Side-chain substitutions in a minibinder against N-formylglutamate amidohydrolase

The target is a bacterial N-formylglutamate amidohydrolase, and the sequence shown may be one domain of the protein.

Target sequence: MKLPLLISVPHGGMNVPPEVSDICTLSKEDIVADSDEGAAAIYSNLEQHCEAYLTSDIARALIDLNRPPDDIGGDGVIKSHTCWNVPIYRNFPDDALIQSLLARYYFPYHEKLSAGAGNNAIKLGIDCHTMSASGPPIGPDPGQPRPLVCISNADGTCPQEWITALAGCFTSAFKDRVTINTPFRGGYITRSHAAEMPWLQIEISRTGTYPNEFKRDCVLEGLQRFCHTVFKEFLPWNAS

Starting minibinder, 76 residues: NDEDEREIRELEELIEEVENGDEDPFFRPYDDDDDDRYDDDDDDRYRFVGFANDDDRELFLRILRESLEEVRRRAR

A model of the two together, with the target as the first chain:
């Protein structure tokens, strides 16, 4: 029995779109540094456990699925610089190229997320990320240490009781601190699709204190307990 | 075993922090040099987790206490 969840992992990809390969100046190392490193290791097993699982092979530095489609340049959907302020392009793409990138990579992803709201087996969308262990220089919390897990429902993208229950289930699984809405309150995917069905966001620290295998196991355990608590849809591993 | 005892201790400590840490959620100790509290007060409260109200705090604690009881039963 699959958990009634739609899982989105938008920032684990490492590929440069072929349409811009000749103008992209990022090294492989630059791409990894801007990515949600560890996301595939932590979240990919959810494909077997959840009703829907969506990810992208395209690096967030090139197409950031977690930005509005009209936010061009800067730190937008089509960025000029990485989050570490590394220039991405020799020459910034022109409007025609930008629209082709959005049509090929951005809008199909969002259409699949929206389609999930039409599937009665799905009760909650979860946008899944990893975060640096301390706030990067550019952002809301420069240099500040971060919790092991931050979960977010913005200004009410899912019922408050649901995110509170998830915080409890994750705290029980991780045996470490979990925060709600600090430092992240919820990104574009979470906010923009919340009108279609409930959504929340997970950020897991890239801290080396725990191996990704432990984080993977805790995420699955926490989500199973959460769905049992909130939806009565899946029992935890009682028969083990 | 040592793993179960560590988990019990960790859960007990987390529960205690929640029970004690948010007794007055509208206040935090101030550094005398902190002049921007009125302009940036969205996150000025002491918050272990970020509870919206007492009912949510009690739900969170119930979930942790259930987990603690499970580990205690396993450790027997």
């Amino acid at each position: 029995m699959k958990l009634p969840l739609l899982i989105s992992v938008p920032h684990g990809g490492m590929n440069v779109p072929p349409e811009v390969s000749d103008i992209c100046t990022l090294s492989k190392e630059d791409i990894v540094a801007d990515s949600d490193e560890g996301a595939a290791a932590i979240y990919s097993n959810l494909e077997q456990h959840c009703e829907a699982y969506l990810t992208s092979d395209i690096a967030r530095a090139l197409i950031d699925l977690n930005r509005p489609p009209d936010d061009i340049g800067g730190d937008g959907v089509i960025k000029s610089h990485t989050c570490w302020n590394v220039p991405i392009y020799r020459n910034f793409p022109d409007d025609a190229l930008i629209q082709s990138l959005l049509a090929r990579y951005y809008f199909p992803y969002h259409e699949k997320l929206s389609a999930g709201a039409g599937n009665n087996a799905i009760k909650l969308g979860i946008d899944c990320h990893t975060m640096s262990a301390s706030g990067p220089p550019i952002g809301p919390d420069p240099g500040q240490p971060r919790p092991l897990v931050c979960i977010s429902n913005a200004d009410g993208t899912c019922p408050q009781e649901w995110i509170t229950a998830l915080a409890g289930c994750f705290t029980s699984a991780f045996k470490d601190r979990v925060t709600i809405n600090t430092p992240f309150r919820g990104g574009y995917i979470t906010r923009s699709h919340a009108a279609e069905m409930p959504w929340l966001q997970i950020e897991i620290s890239r801290t080396g204190t725990y191996p990704n295998e432990f984080k993977r196991d805790c995420v699955l355990e926490g989500l199973q307990r959460f769905c049992h608590t909130v939806f009565k849809e899946f029992l935890p591993w009682n028969a083990s | 075993n040592d793993e179960d005892e560590r988990e019990i201790r960790e859960l007990e400590e987390l529960i205690e922090e929640v029970e004690n840490g948010d007794e007055d959620p509208f206040f935090r100790p101030y550094d005398d040099d902190d002049d921007d509290r009125y302009d940036d007060d969205d996150d000025d409260r002491y918050r272990f987790v970020g509870f919206a109200n007492d009912d949510d705090r009690e739900l969170f604690l119930r979930i942790l206490r259930e987990s603690l009881e499970e580990v205690r039963r396993r450790a027997r």

The site centres on a target helix that includes Q160 through S172, and on the following loop from K175 to I180. Helix 3 of the starting binder lays D56, L59, F60, I63 and L64 along that helix, while its E70 forms a salt bridge with target R225. Binder helix 1 meets target K175 and R177, and a binder loop touches target Q160, R177 and I180.

All structures and binding outcomes described here come from computational prediction, not from measurement. Each mutant is made from the reference, meaning the best design so far, and is compared with it. Substitutions are always in the binder.

1. D44→S is expected to bind about as well as the reference. Neither aspartate nor serine at this helix 2 position makes steady contact with the target, which may explain the indifference. The pose shifts, with binder F26 replacing V49 against target I180 and binder L14 reaching target T171. The substitution is not kept.

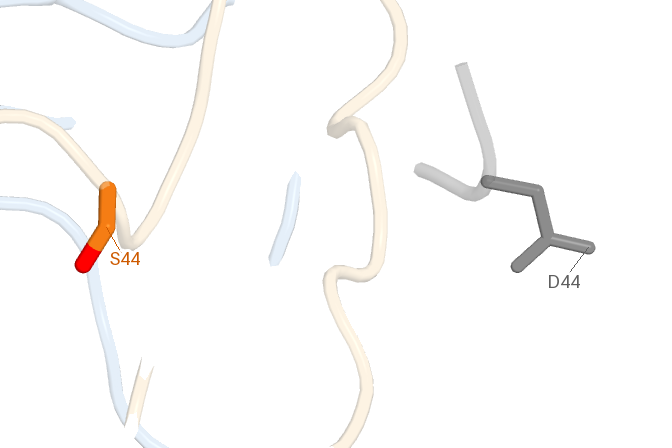
D44→S is shown with the old binder laid onto the new pose, the old side chain gray and the new one orange; target residues, blue in close-ups, are too distant to be drawn here. These views use one predicted model apiece and draw its polar contacts as dashes; the text counts only contacts that most of the models share.

2. E10→D + R45→G + R57→K leaves predicted binding essentially unchanged. The shorter acid at position 10 in helix 1 still rests against target K175, and positions 45 and 57, in helices 2 and 3, have no lasting target contact before or after. The reference stays.

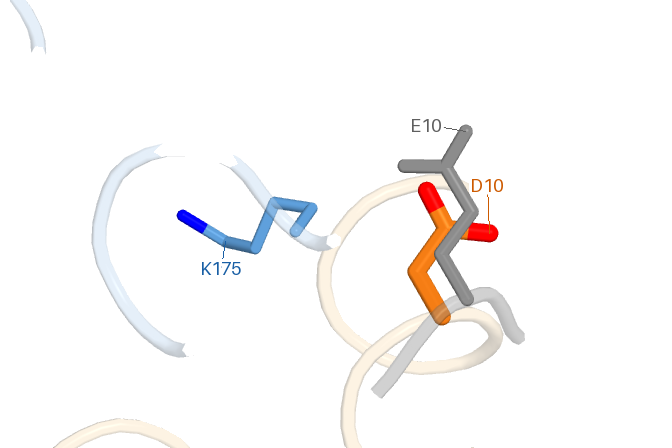
E10→D is shown beside target K175.

3. F60→L is expected to be a much weaker binder. In the reference, this helix 3 phenylalanine covers target A167, G168 and T171; with leucine, the binder cannot be placed reliably. Alanine and glycine leave a shallow patch on the target helix, which a broad ring probably fills better than a smaller, branched side chain.

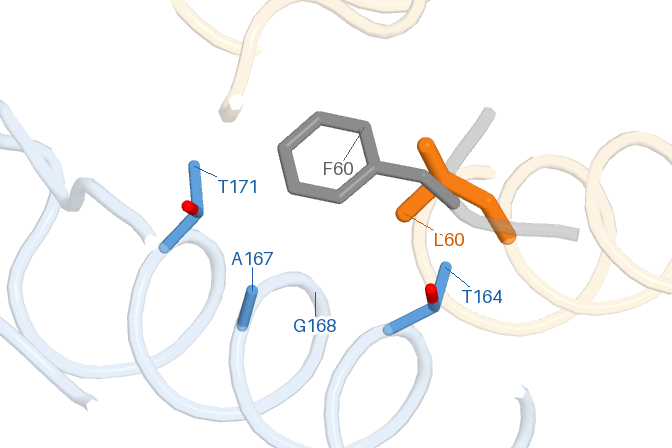
F60→L is shown with target T164, A167, G168 and T171.

4. R47→E + A52→G + F60→E gives a much weaker predicted binder. Glutamate at 60 only grazes target G168, T171 and R177, and the pose shifts. In the binder loop, G52 loses alanine's contact with target Q160, while position 47 remains unengaged. A charge in place of the ring is the likeliest cause, although this mutant does not isolate it.

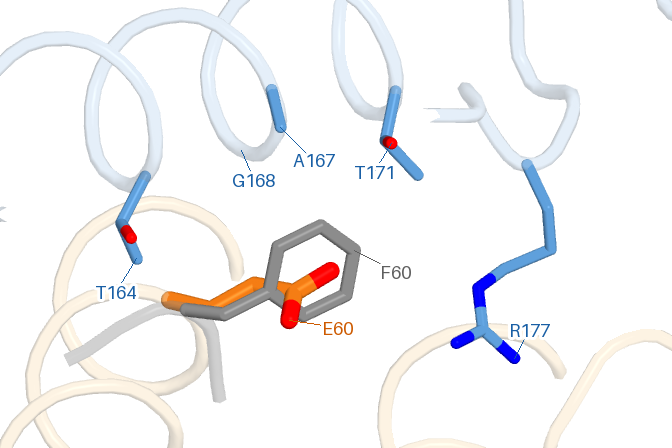
F60→E is shown with target T164, A167, G168, T171 and R177.

5. With F48→L + D56→E + F60→L, a far weaker binder is expected. Loop residue F48 originally lies against target R177, and D56 of helix 3 against target T164. No dependable arrangement emerges for the mutant. Since F60→L causes a large loss alone, the effects of the other two substitutions cannot be read.

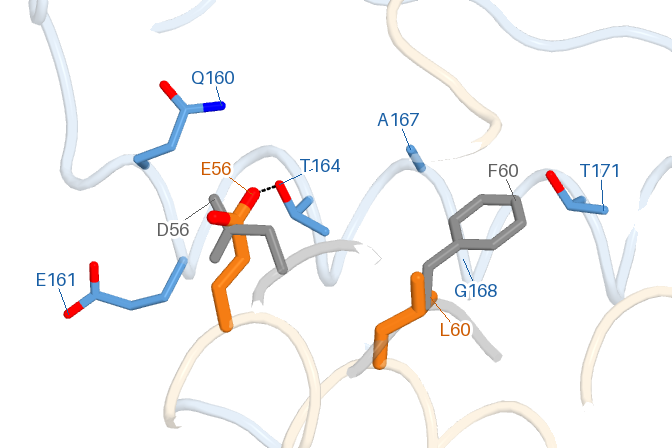
F60→L and D56→E are shown with target Q160, E161, T164, A167, G168 and T171.

6. E10→Y + D56→L + L64→K is also expected to be a much weaker binder. The original residues touch target K175, T164, and the T171 and S172 pair, respectively, and the mutant's placement is uncertain. Lysine at 64 would bring charge into the hydrophobic face of helix 3, a plausible cost that cannot be separated from the other changes.

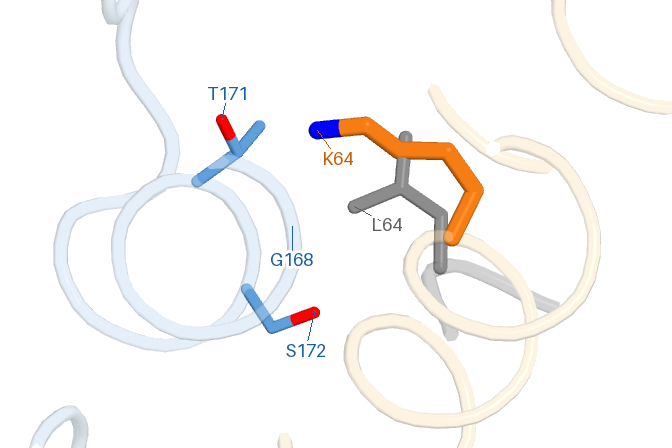
L64→K is laid onto the earlier pose, with target G168, T171 and S172.

7. For E7→Q + L14→H + E70→W, the prediction is much weaker binding. In the reference, E7 and L14 of helix 1 lie against target K175, and E70 pairs with target R225. The mutant has no trustworthy pose. Removing acids near basic target residues may contribute, as may the greater polarity of histidine at 14.

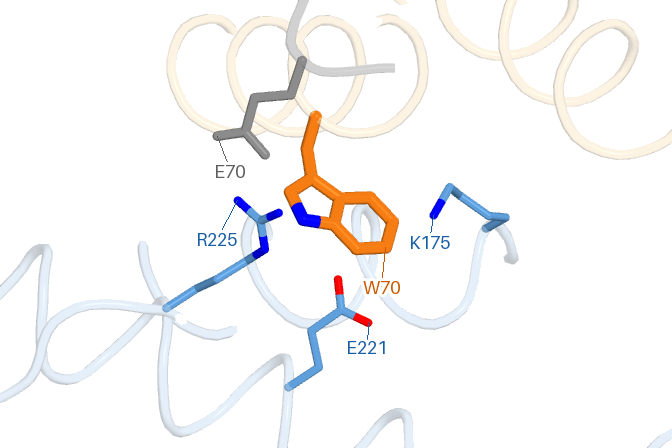
E70→W is laid onto the earlier pose, with target K175, E221 and R225.

8. E10→W + V49→I + A52→T is expected to be a comparable binder. Tryptophan extends position 10 from target K175 to T171 and D176 as well, and T52 retains contact with target Q160. However, I49 lacks valine's backbone hydrogen bond to target I180 and only brushes V178. In the shifted pose, binder L14 leaves target K175 and binder L64 leaves target S172. Gains and losses appear to cancel, and the mutant is not carried forward.

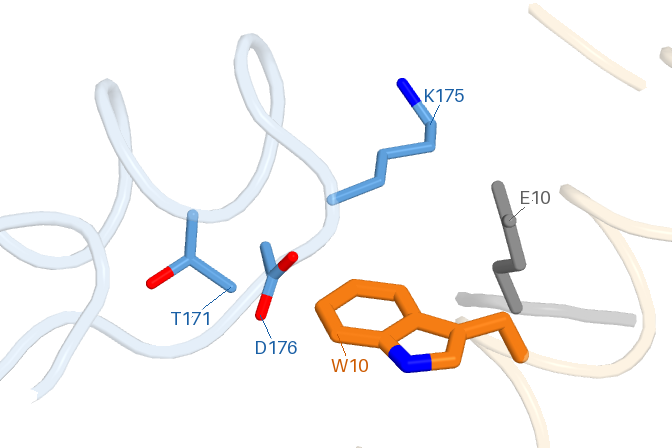
E10→W is shown with target T171, K175 and D176.

9. E17→V + L59→R + S67→R yields a far weaker binder in the prediction, with no well-defined pose. Valine cannot make the salt bridge from helix 1 to target R177. On helix 3, arginines replace a leucine lying on target T164 and A165 and a serine that scarcely reaches target S172. Lost charge pairing and crowding are both possible causes.

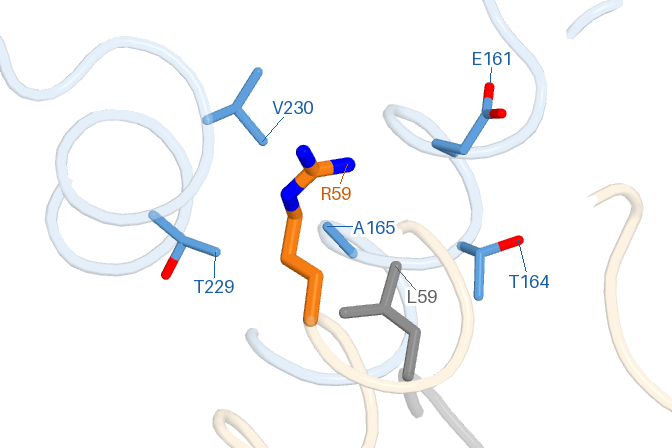
L59→R is laid onto the earlier pose, with target E161, T164, A165, T229 and V230.

10. E10→V + I63→T + S67→D is expected to be a weaker binder. It docks differently: position 63 leaves target A165, G168 and C169 for R177, D67 forms a salt bridge with that same arginine, and V10 loses target K175. The new charge pair apparently does not compensate for displacing helix 3 from its nonpolar patch.

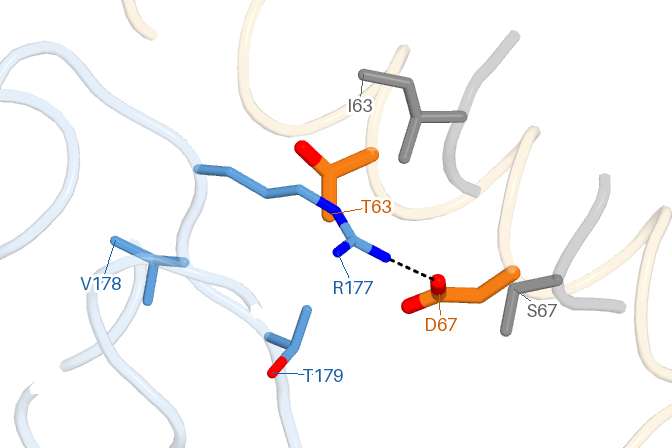
I63→T and S67→D are shown with target R177, V178 and T179, the old binder laid onto the new pose.

11. From L11→E + L64→Y + E70→W, much weaker binding is expected. The mutant replaces a leucine beside target K175, another over target T171 and S172, and the acid paired with target R225. Its own contacts cannot be assigned with confidence. As in mutants 6 and 7, changes at 64 or 70 accompany a large loss, but neither is tested alone.

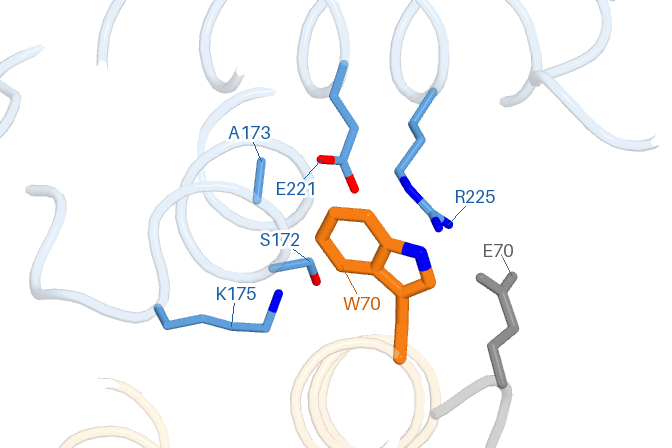
E70→W is laid onto the earlier pose, with target S172, A173, K175, E221 and R225.

12. E23→F is expected to be a stronger binder. The glutamate in this binder loop has no steady partner, whereas phenylalanine settles against target T171 and R177. As the pose shifts, binder D22 gains a backbone hydrogen bond to target R177, P25 pairs its backbone with that of target I180, and L14 reaches target T171. Binder V49 gives up its packing against I180. The ring probably anchors the loop by covering the nonpolar parts of threonine and arginine. This mutant becomes the reference.

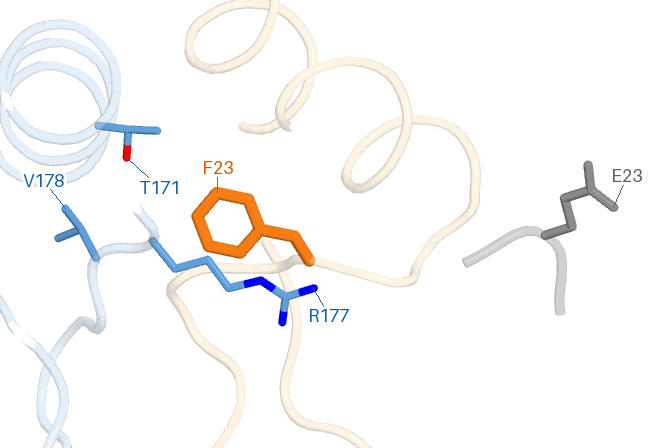
E23→F is shown with target T171, R177 and V178, the old binder laid onto the new pose.

13. F60→E, made alone in the new reference, is expected to be a much weaker binder. The ring's packing against target T164, A167 and G168 dwindles to marginal contact with the last two. The pose moves, breaking the salt bridge from binder E7 to target K175 and the hydrogen bond from D22 to target R177. New contacts from binder Y38 to target P140 and from S67 to target S172 do not make up the loss. This uncharged patch seems ill suited to a carboxylate.

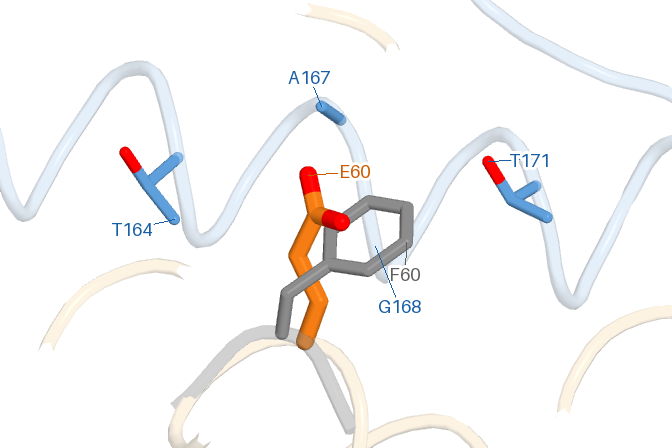
F60→E is shown with target T164, A167, G168 and T171.

14. E10→K + F23→V + Y30→F makes a weaker predicted binder. K10 still touches target K175, but V23 loses target T171 and R177, and loop residue F30 loses tyrosine's contacts with target Q144, T182 and P183. The backbone hydrogen bonds of binder D22 and P25 also disappear as the pose shifts. Valine may be too short to anchor the loop, though the other substitutions could share responsibility.

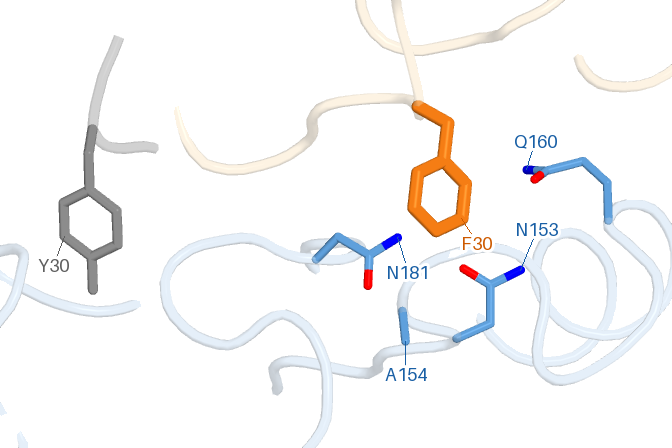
Y30→F is shown with target N153, A154, Q160 and N181, the old binder laid onto the new pose.

15. With F23→Y + F26→Y + S67→A, a stronger binder is expected. Both loop rings keep their packing, Y23 against target T171 and R177, and Y26 against target Q160 and I180. Y23 adds hydrogen bonds to target T171 and the V178 backbone, and Y26 adds one to target T164, where binder F51 takes over packing from D56 and L59. Position 67 remains at the fringe of target S172 and R225. The added hydroxyls are the likely source of the gain, although no substitution is isolated. All three enter the reference.

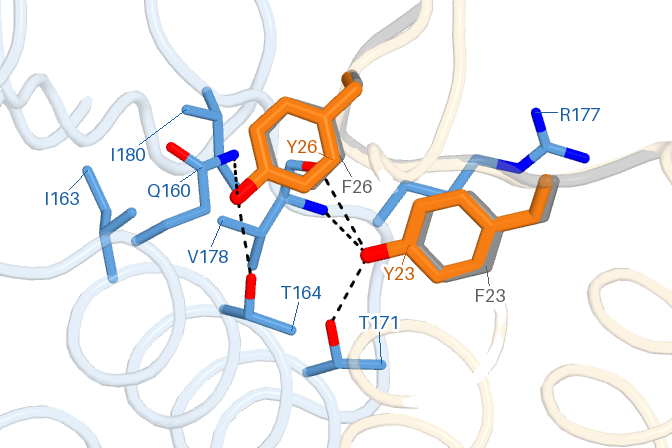
F23→Y and F26→Y are shown with target Q160, I163, T164, T171, R177, V178 and I180.

16. P25→Y + F27→R + L64→V is expected to be a weaker binder. In the binder loop, proline rests on target A167 and I180 and bonds to the I180 backbone, whereas tyrosine merely skims target T179. R27 makes fuller contact with target T182, while V64 keeps target G168 and T171 but loses S172. The shifted pose also costs binder D22 and Y23 their hydrogen bonds to target R177 and T171, respectively. Proline's rigidity may help hold the loop in place. The mutant is not kept.

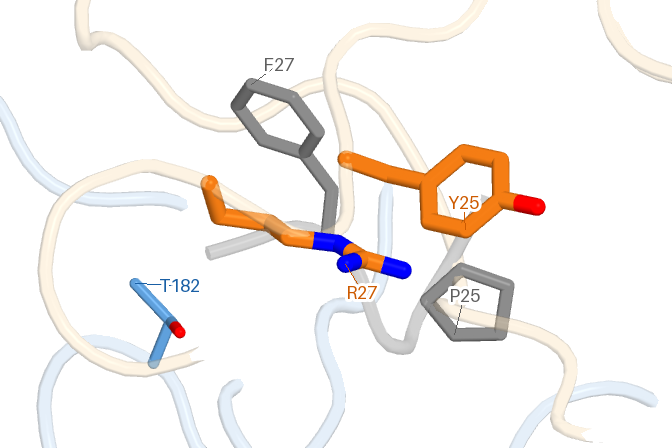
P25→Y and F27→R are shown with target T182, the old binder laid onto the new pose.

The best design overall is mutant 15, which differs from the start by E23→Y + F26→Y + S67→A. It is expected to be a much stronger binder than the starting design, and its interface is predicted with confidence.

Final sequence: NDEDEREIRELEELIEEVENGDYDPYFRPYDDDDDDRYDDDDDDRYRFVGFANDDDRELFLRILREALEEVRRRAR

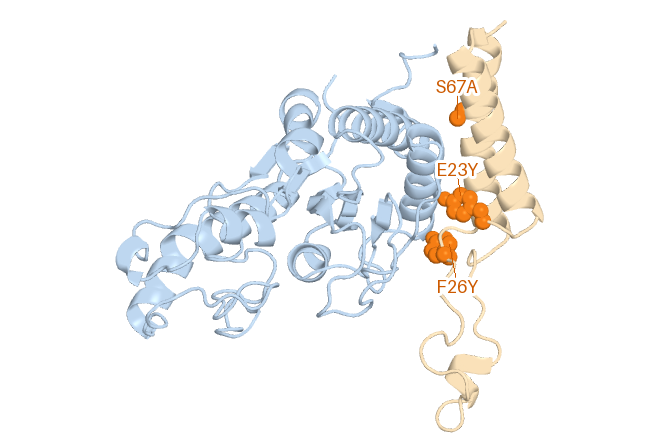
The whole final complex is shown with the target pale blue, the binder pale orange and the side chains that differ from the start as orange spheres.

Against this target, the predictions favor a hydrophobic face on binder helix 3, with phenylalanine at 60 over target A167 and G168, supported by L59, I63 and L64. They also favor an aromatic residue at binder position 23, against target T171 and R177. The best combination has tyrosines at 23 and 26, which both pack and hydrogen bond, with P25 paired to the backbone of target I180. Around this core, binder acids E7, E17 and E70 meet target K175, R177 and R225, respectively.

The evidence is most direct at positions 23 and 60, where substitutions are tested alone. The predictions argue strongly against leucine or glutamate at 60. Less certainly, because the changes come in combination, they disfavor valine at 23, replacing P25, putting polar, charged or differently sized residues in the hydrophobic face of helix 3, and removing the acids that pair with the target's basic residues.